A tryptophan sits on one of the helices of this helix-turn-helix DNA binding domain protein, offering a broad aromatic surface to an approaching binder. The same site includes a methionine, a leucine and several acidic glutamates. The binder here was a nanobody, and its residues are numbered sequentially along the chain, with no antibody scheme. All structures and binding effects described here were computed, not measured in a laboratory.

The target: MSLTAAVEQKLSTAGLCKTGRWLAEQPPEERQTFDAWFAAGHPGETMRQLCIQEGLSAGRSSFNEHVRKVCSCHRRSPA

The starting nanobody: EVQLVESGGGLVQPGGSLRLSCAASGRTDSVNAMAWFRQAPGQEREFVAGIIWVSGRTLYADSVRGRFTNSRDNSKNTLYLQMNSLRAEDTAVYYCAAGSQLFLRRLSRPENYGYWGQGTLVTVSS

Computed backbone of the complex, before any changes:
């Protein structure tokens, strides 16, 4: 892997939190279930525990920041 | 303390259709997935179709894809299986199952389900 390719790969994922990176690795239909769960107002800790069973490594704080769209994955541009 | 009650089984000719129902009651807020399994005499229980309740996404066994359709009615907590183009090999007791899993890849294994109905017999015979 060239230095340029390694830098570009690092930059392409630099803004994603642990939960965001793990979700990007999941098939689209499993990501859809994740989104539907929270759209329906279901408990976040239940989803976190089930995702941990599937390989997620994220603590309660960082997971909840992702869900609330206040983590690095959900950066908003200033007006 | 989830109860599942299947209905709709019966005798039908090859090429015919049946619609199975599975009504869920009790603590249904803990039910994230529901599925149909079937068991013919002397055989192991076989996955037929499963659904993730919150998204409506469905997984089908290859043997029934294109012939069977899962659907749900949220207001009645009821899962339906529309079975078309029935064949003799579809003859079995059909069981409804409910579990807490949320991933499609976890739908096909019977050990992932904590609640089961009593079953409804489907007989496909001329």
């Amino acid at each position: 892997m060239s230095l340029t390719a390694a830098v570009e790969q690092k930059l392409s994922t630099a803004g994603l939190c642990k939960t965001g990176r793990w979700l990007a690795e999941q098939p689209p239909e499993e990501r859809q279930t994740f989104d539907a769960w929270f759209a329906a107002g279901h408990p976040g800790e239940t989803m976190r525990q089930l995702c941990i069973q599937e390989g997620l490594s994220a603590g309660r704080s960082s997971f909840n920041e992702h869900v609330r769209k206040v983590c690095s994955c959900h950066r908003r541009s200033p007006a | 303390e989830v109860q599942l009650v299947e209905s709709g089984g019966g005798l039908v000719q090859p090429g015919g259709s049946l619609r199975l129902s599975c009504a869920a009651s009790g603590r249904t807020d803990s039910v994230n997935a529901m599925a149909w399994f079937r068991q013919a005499p002397g055989q192991e229980r076989e996955f037929v179709a499963g659904i993730i309740w919150v998204s409506g996404r469905t997984l089908y066994a290859d043997s029934v894809r294109g012939r069977f359709t899962n659907s749900r009615d949220n207001s009645k907590n009821t899962l339906y299986l529309q079975m078309n183009s029935l064949r003799a090999e579809d003859t079995a007791v059909y069981y409804c199952a409910a579990g807490s899993q949320l991933f499609l890849r976890r739908l096909s294994r019977p050990e992932n389900y904590g609640y089961w109905g009593q079953g409804t017999l489907v007989t496909v015979s001329s």

The nanobody met the target mainly through its CDR3 loop, with further contacts from CDR1 and CDR2. Each round made a substitution in the best design so far, called the reference, and was carried forward only if it came out ahead.

The first round tried Pro110→Arg in CDR3, where the proline had no steady contact with the target. Predicted affinity stayed about the same, so the reference stood. The arginine found no lasting partner either, and the binder's Val54 lost its contact with the target's Trp37.

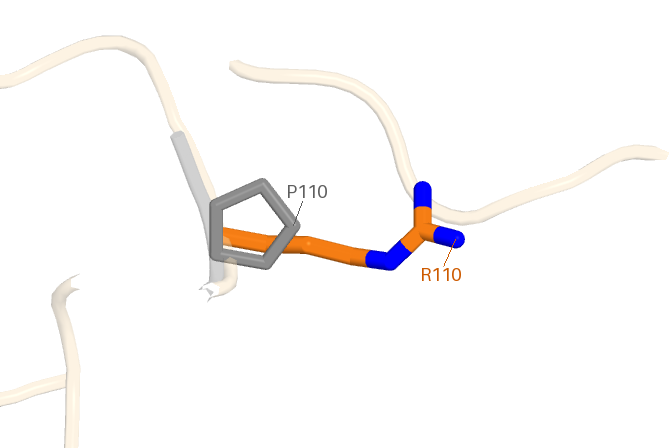
Pro110→Arg, with the old side chain in gray and the new one in orange; target residues would be blue, but none is close enough to be drawn. The close-ups each come from a single predicted structure, whose polar contacts are dashed; some don't hold up in repeat predictions, and the text doesn't count them.

Leu102→Tyr changed a CDR3 residue nestled against the target's Thr33, Trp37, Met47 and Leu50. With tyrosine, the modelled complex seemed far more loosely bound. No reliable binding arrangement emerged, perhaps because a rigid ring with a polar tip fits this largely hydrophobic patch poorly.

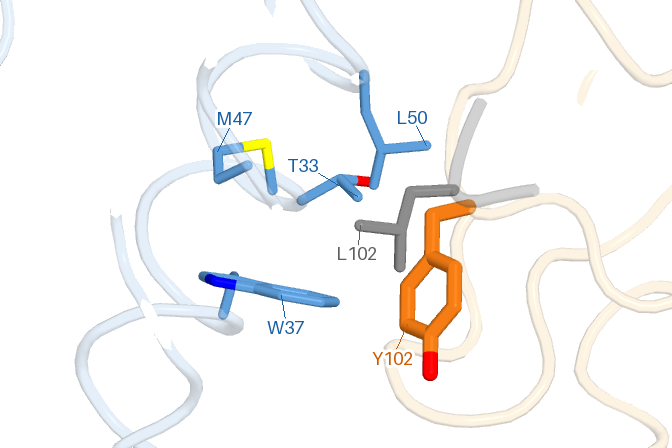
Leu102→Tyr with the target's Thr33, Trp37, Met47 and Leu50.

Leu102→Phe put a ring without the hydroxyl in place of the same leucine. The binder's predicted hold was much weaker, again with no dependable structure. The hydroxyl alone therefore could not explain the tyrosine result, and ring size or shape was the likelier problem.

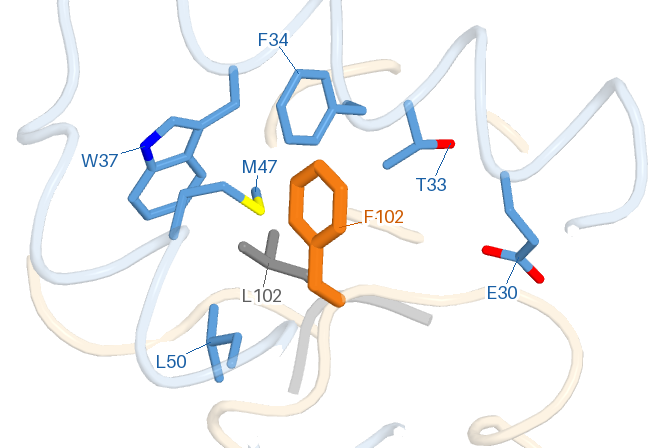
Leu102→Phe among target residues including Thr33, Phe34, Trp37, Met47 and Leu50.

Next came Arg105→Pro. This CDR3 arginine formed salt bridges with the target's Glu30 and Glu54, a hydrogen bond to Gln26 and a backbone hydrogen bond to Glu30. Compared with the reference, proline produced far looser computed binding, and the binder's position was uncertain. Proline has neither a positive charge nor a backbone NH to donate, so it probably could not sustain that network.

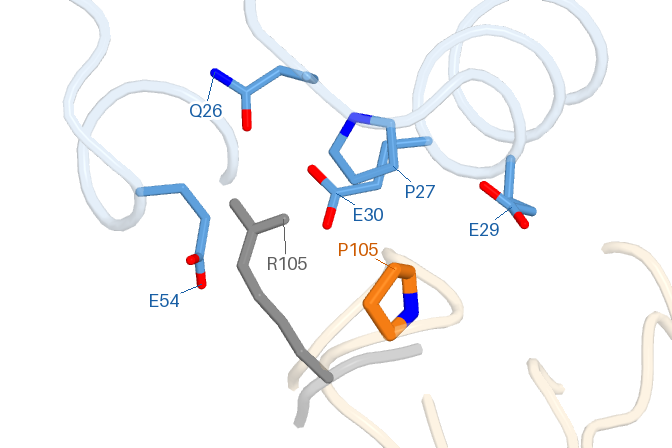
Arg105→Pro near target residues including Gln26, Glu30 and Glu54.

Arg105→Glu reversed the charge facing those same glutamates. This was predicted to weaken affinity greatly, and it gave no trustworthy model of the complex. An ordinary backbone was evidently not enough, and the new carboxylate would likely be repelled by its acidic neighbors.

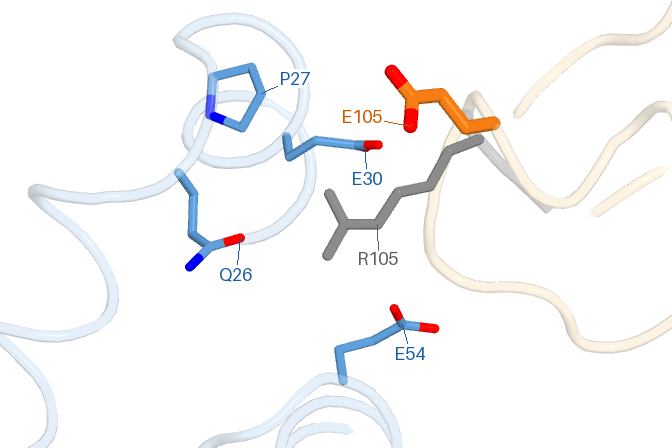
Arg105→Glu laid onto the earlier design's pose, with the target's Gln26, Pro27, Glu30 and Glu54.

In CDR2, Val54→Ile added a carbon to a side chain resting on the target's Ala36 and Trp37. The complex seemed much more loosely bound in the prediction, which did not settle on a convincing arrangement. The valine may already have filled the space against that helix.

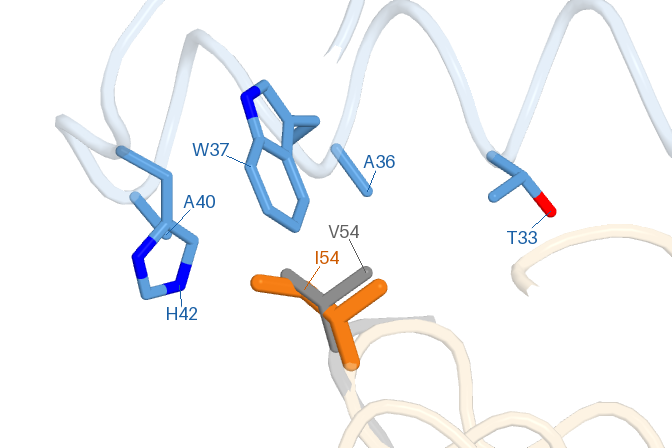
Val54→Ile with target residues including Ala36, Trp37 and Ala40.

Back in CDR3, Arg106→Ser replaced the binder's other salt bridge partner for the target's Glu54. The variant's modelled hold was far weaker, and its placement was unreliable. A short, neutral serine presumably could neither reach the glutamate nor balance its charge.

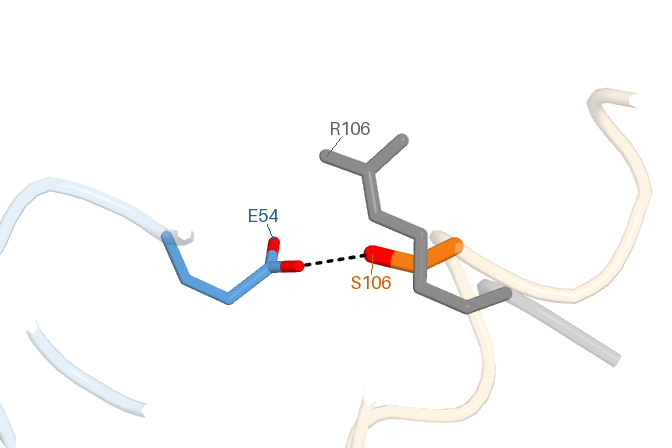
Arg106→Ser with the target's Glu54.

Arg106→Gly removed that salt-bridging side chain entirely. Against the reference, it produced far looser predicted binding and no well-defined complex. Glycine may have made the loop floppier, but the simpler reading is that it shared serine's lack of charge and reach.

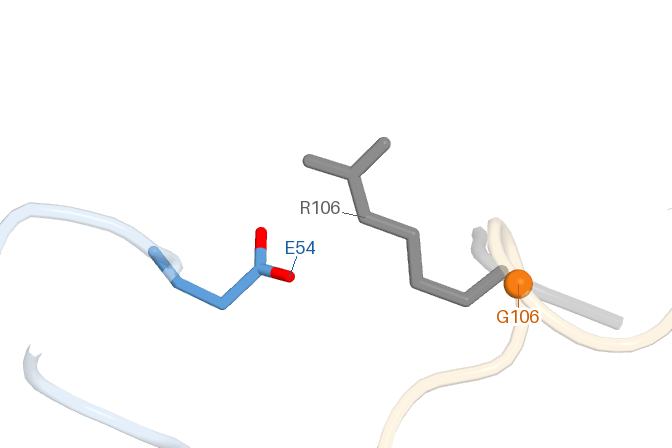
Arg106→Gly with the target's Glu54.

Leu104→Tyr altered a CDR3 residue that lay against the target's Glu29 and hydrogen-bonded to Glu30 through its backbone. Computed affinity was left about as it was, and the leucine stayed. Tyrosine kept both interactions, suggesting that this position had room to spare and that the backbone did much of its work.

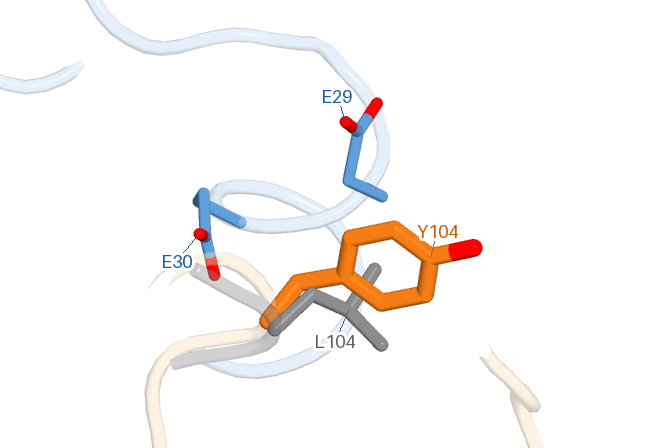
Leu104→Tyr with the target's Glu29 and Glu30.

Phe103→Tyr added a hydroxyl to the CDR3 ring surrounded by the target's Trp22, Glu30, Leu50, Cys51 and Glu54. The modelled complex seemed far more loosely bound, with no credible fit. In such an enclosed spot, the hydroxyl may have lacked either space or a hydrogen bond partner.

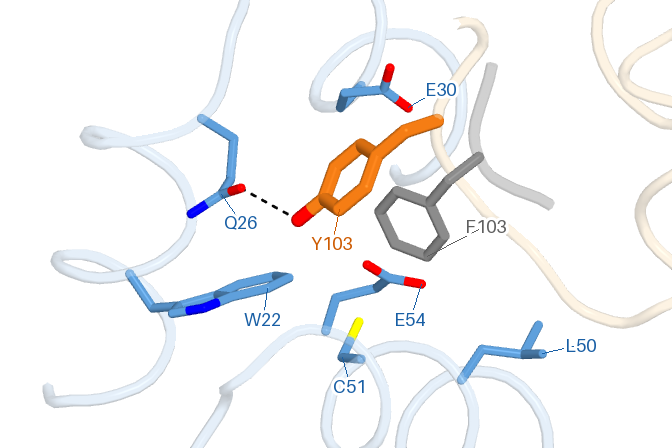
Phe103→Tyr among target residues including Trp22, Leu50, Cys51 and Glu54.

Arg105→His returned to the arginine that linked the target's Gln26, Glu30 and Glu54. This variant's predicted hold was weaker. Histidine made a hydrogen bond to Glu54 but gave up the rest of the network, and the binder's Phe103 lost touch with the target's Trp22 and Cys51. Being shorter and mostly uncharged, histidine seemed only a partial substitute, and the arginine may also have helped seat the phenylalanine.

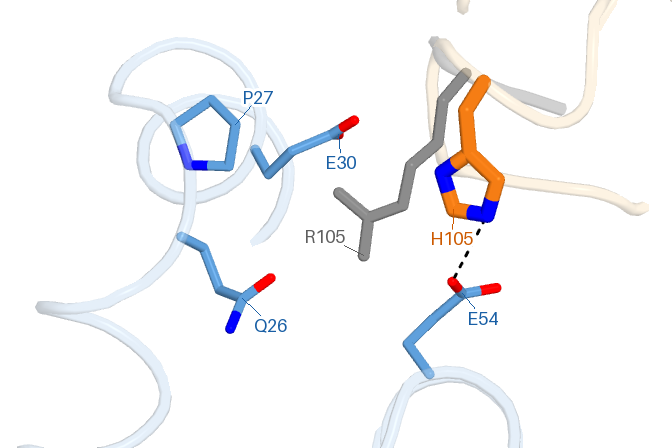
Arg105→His with the target's Gln26, Pro27, Glu30 and Glu54.

Val54→Leu tried a differently branched side chain where the valine met the target's Ala36 and Trp37. It produced much looser computed binding than the reference, and the binder could not be placed with confidence. Leucine and isoleucine are both one carbon larger than valine, which pointed to size more than branching.

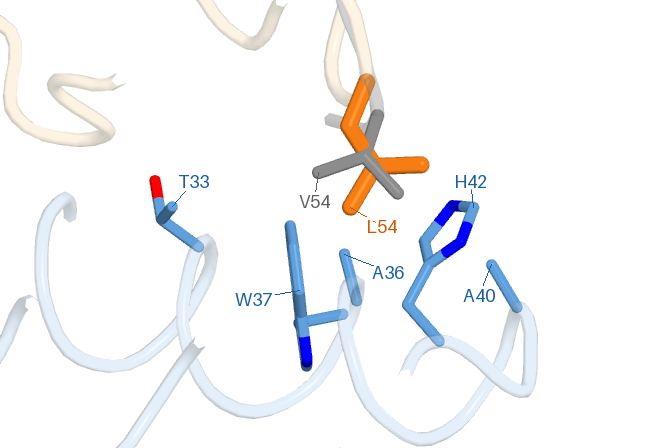
Val54→Leu with target residues including Ala36, Trp37 and Ala40.

Arg57→Leu changed a CDR2 arginine that leaned on the target's Glu29 without forming a salt bridge. The substitution improved predicted affinity and became the reference. Leucine kept the Glu29 contact and added one with the target's Gln32, while the binder's Ser55 settled against the target's Thr33. A compact hydrophobic group probably lay more snugly along the carbon portions of those side chains, letting CDR2 sit closer.

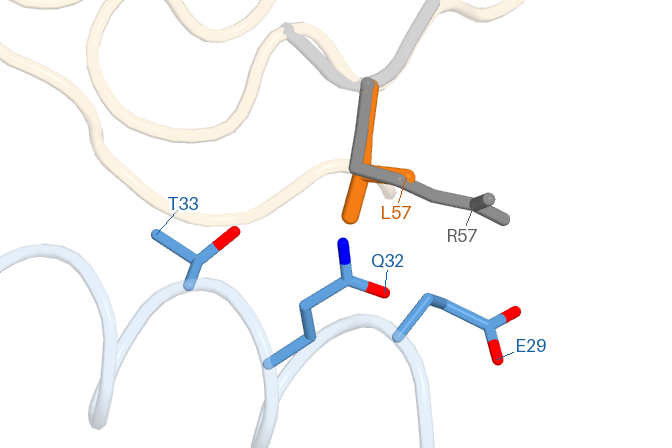
Arg57→Leu with the target's Glu29, Gln32 and Thr33.

Pro110→Arg was then tried on the Leu57 design, where the proline still had no lasting target contact. This time the modelled complex seemed more tightly bound, and the substitution joined the reference. The arginine made no steady contact either, so the interface did not explain the gain. Loop shape or long-range attraction to the acidic site might have contributed, though neither had brought a benefit in the starting design.

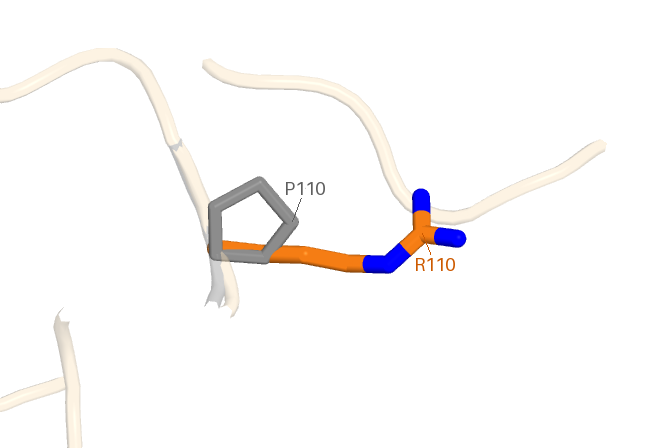
Pro110→Arg, with no target residue close enough to be drawn.

Leu102→Gln put a polar side chain of similar size against the target's Thr33, Trp37, Met47 and Leu50. The binder's computed hold was far weaker. Glutamine kept the other contacts but lost Thr33, and the binder's Val54 and Ser55 came away from Trp37 and Thr33, respectively. A new contact between the binder's Asp29 and the target's His42 did not compensate. The patch appeared to need hydrophobic character as well as the proper size.

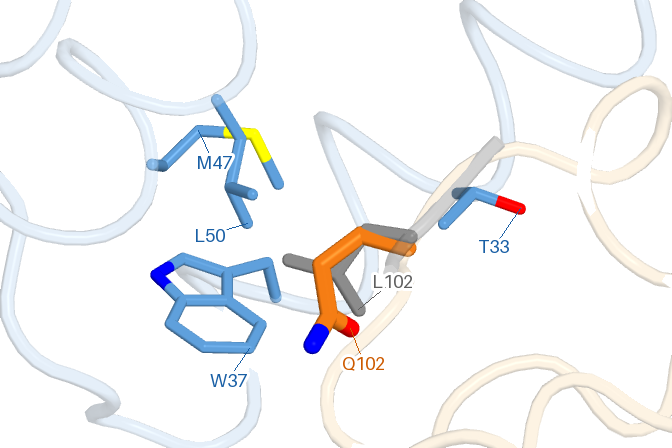
Leu102→Gln with the target's Thr33, Trp37, Met47 and Leu50.

Leu102→Ile offered the same patch an isomer of leucine. Compared with the reference, it produced looser predicted binding. Isoleucine touched all the same target residues, so the contacts alone did not account for the drop. Branching nearer the backbone may have made the fit less exact.

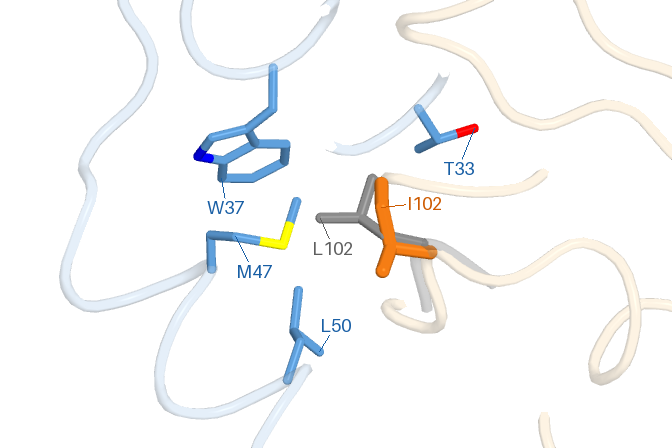
Leu102→Ile with the target's Thr33, Trp37, Met47 and Leu50.

Ser100→Ala took the hydroxyl off a CDR3 residue that only grazed the target's Leu50. This was predicted to improve affinity, and it was carried forward with Leu57 and Arg110. Alanine's contact with Leu50 was just as faint, leaving the gain unexplained, although it might have favored the loop's bound shape.

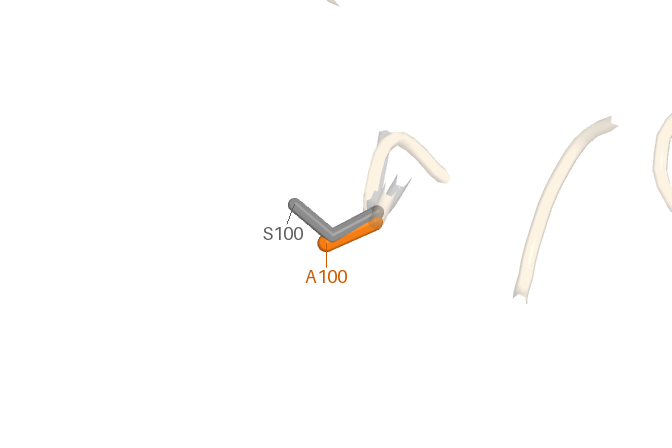
Ser100→Ala, with no target residue near enough to appear.

Next door, Gln101→Glu put a negative charge on another residue that just brushed the target's Leu50. The computed complex seemed more loosely bound. Glutamate kept no steady contact, and its charge was plausibly unwelcome near a hydrophobic patch bordered by acidic residues.

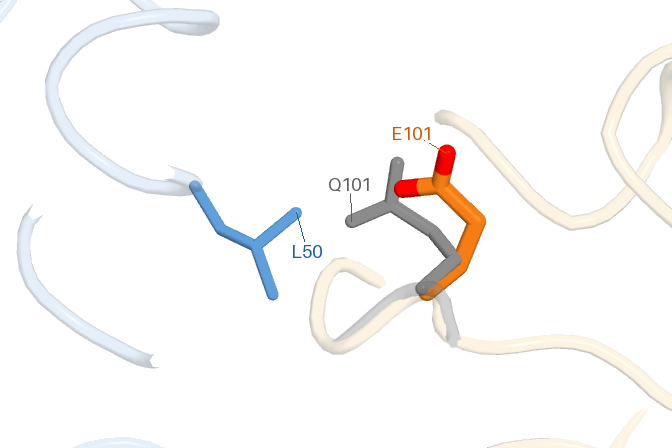
Gln101→Glu with the target's Leu50.

Arg106→Leu replaced an arginine that, in this reference, lay against the target's Glu54 as well as forming a salt bridge with it. The variant's predicted hold was weaker. Leucine preserved the packing but lost the charge pairing. Serine and glycine had cost more, albeit in an earlier design, suggesting that both bulk and charge mattered here.

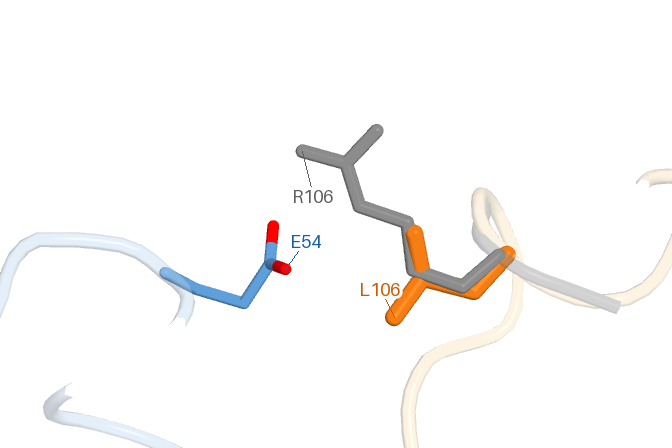
Arg106→Leu with the target's Glu54.

The best design overall carried Arg57→Leu + Ser100→Ala + Pro110→Arg. It was predicted to bind far better than the starting nanobody, with a confidently modelled interface. In that model, the binder's Ile52 also rested on the target's Thr33, and Ser55 hydrogen-bonded to it. Arg105 kept its hydrogen bonds and its salt bridge to Glu54, though no longer the salt bridge to Glu30.

The final nanobody: EVQLVESGGGLVQPGGSLRLSCAASGRTDSVNAMAWFRQAPGQEREFVAGIIWVSGLTLYADSVRGRFTNSRDNSKNTLYLQMNSLRAEDTAVYYCAAGAQLFLRRLSRRENYGYWGQGTLVTVSS

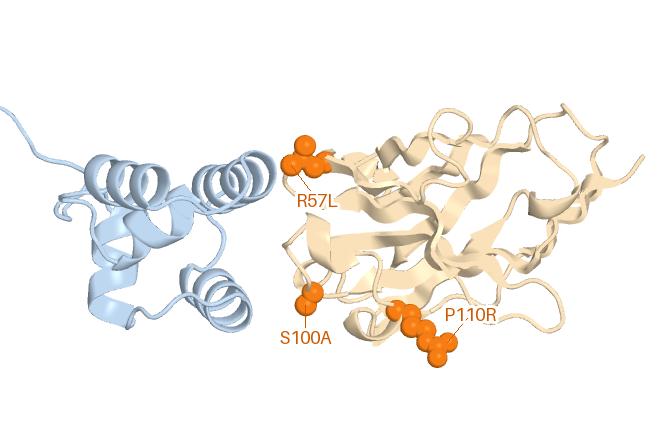
The whole final complex, with the target in pale blue, the binder in pale orange and side chains that differ from the start as orange spheres.

For this target, the predictions favor a closely fitted hydrophobic center with positive charge beside it. In the binder, that means leucine at 102 against the target's Trp37, Met47 and Leu50, and phenylalanine at 103 against Trp22, Leu50 and Cys51. Arginines at 105 and 106 suit the target's Glu54, with the former also bonding to Gln26 and Glu30. In CDR2, the models prefer a small valine at 54 and leucine over arginine at 57. Position 104 accepted leucine or tyrosine, while alanine at 100 and arginine at 110 helped for reasons the contacts did not reveal, the latter only once Leu57 was present.

The predictions argue against a ring, a polar group or altered branching at 102, a hydroxyl on the ring at 103, and extra bulk at 54. They also disfavor giving up either arginine facing the target's Glu54, or placing an acidic side chain at binder position 101 or 105.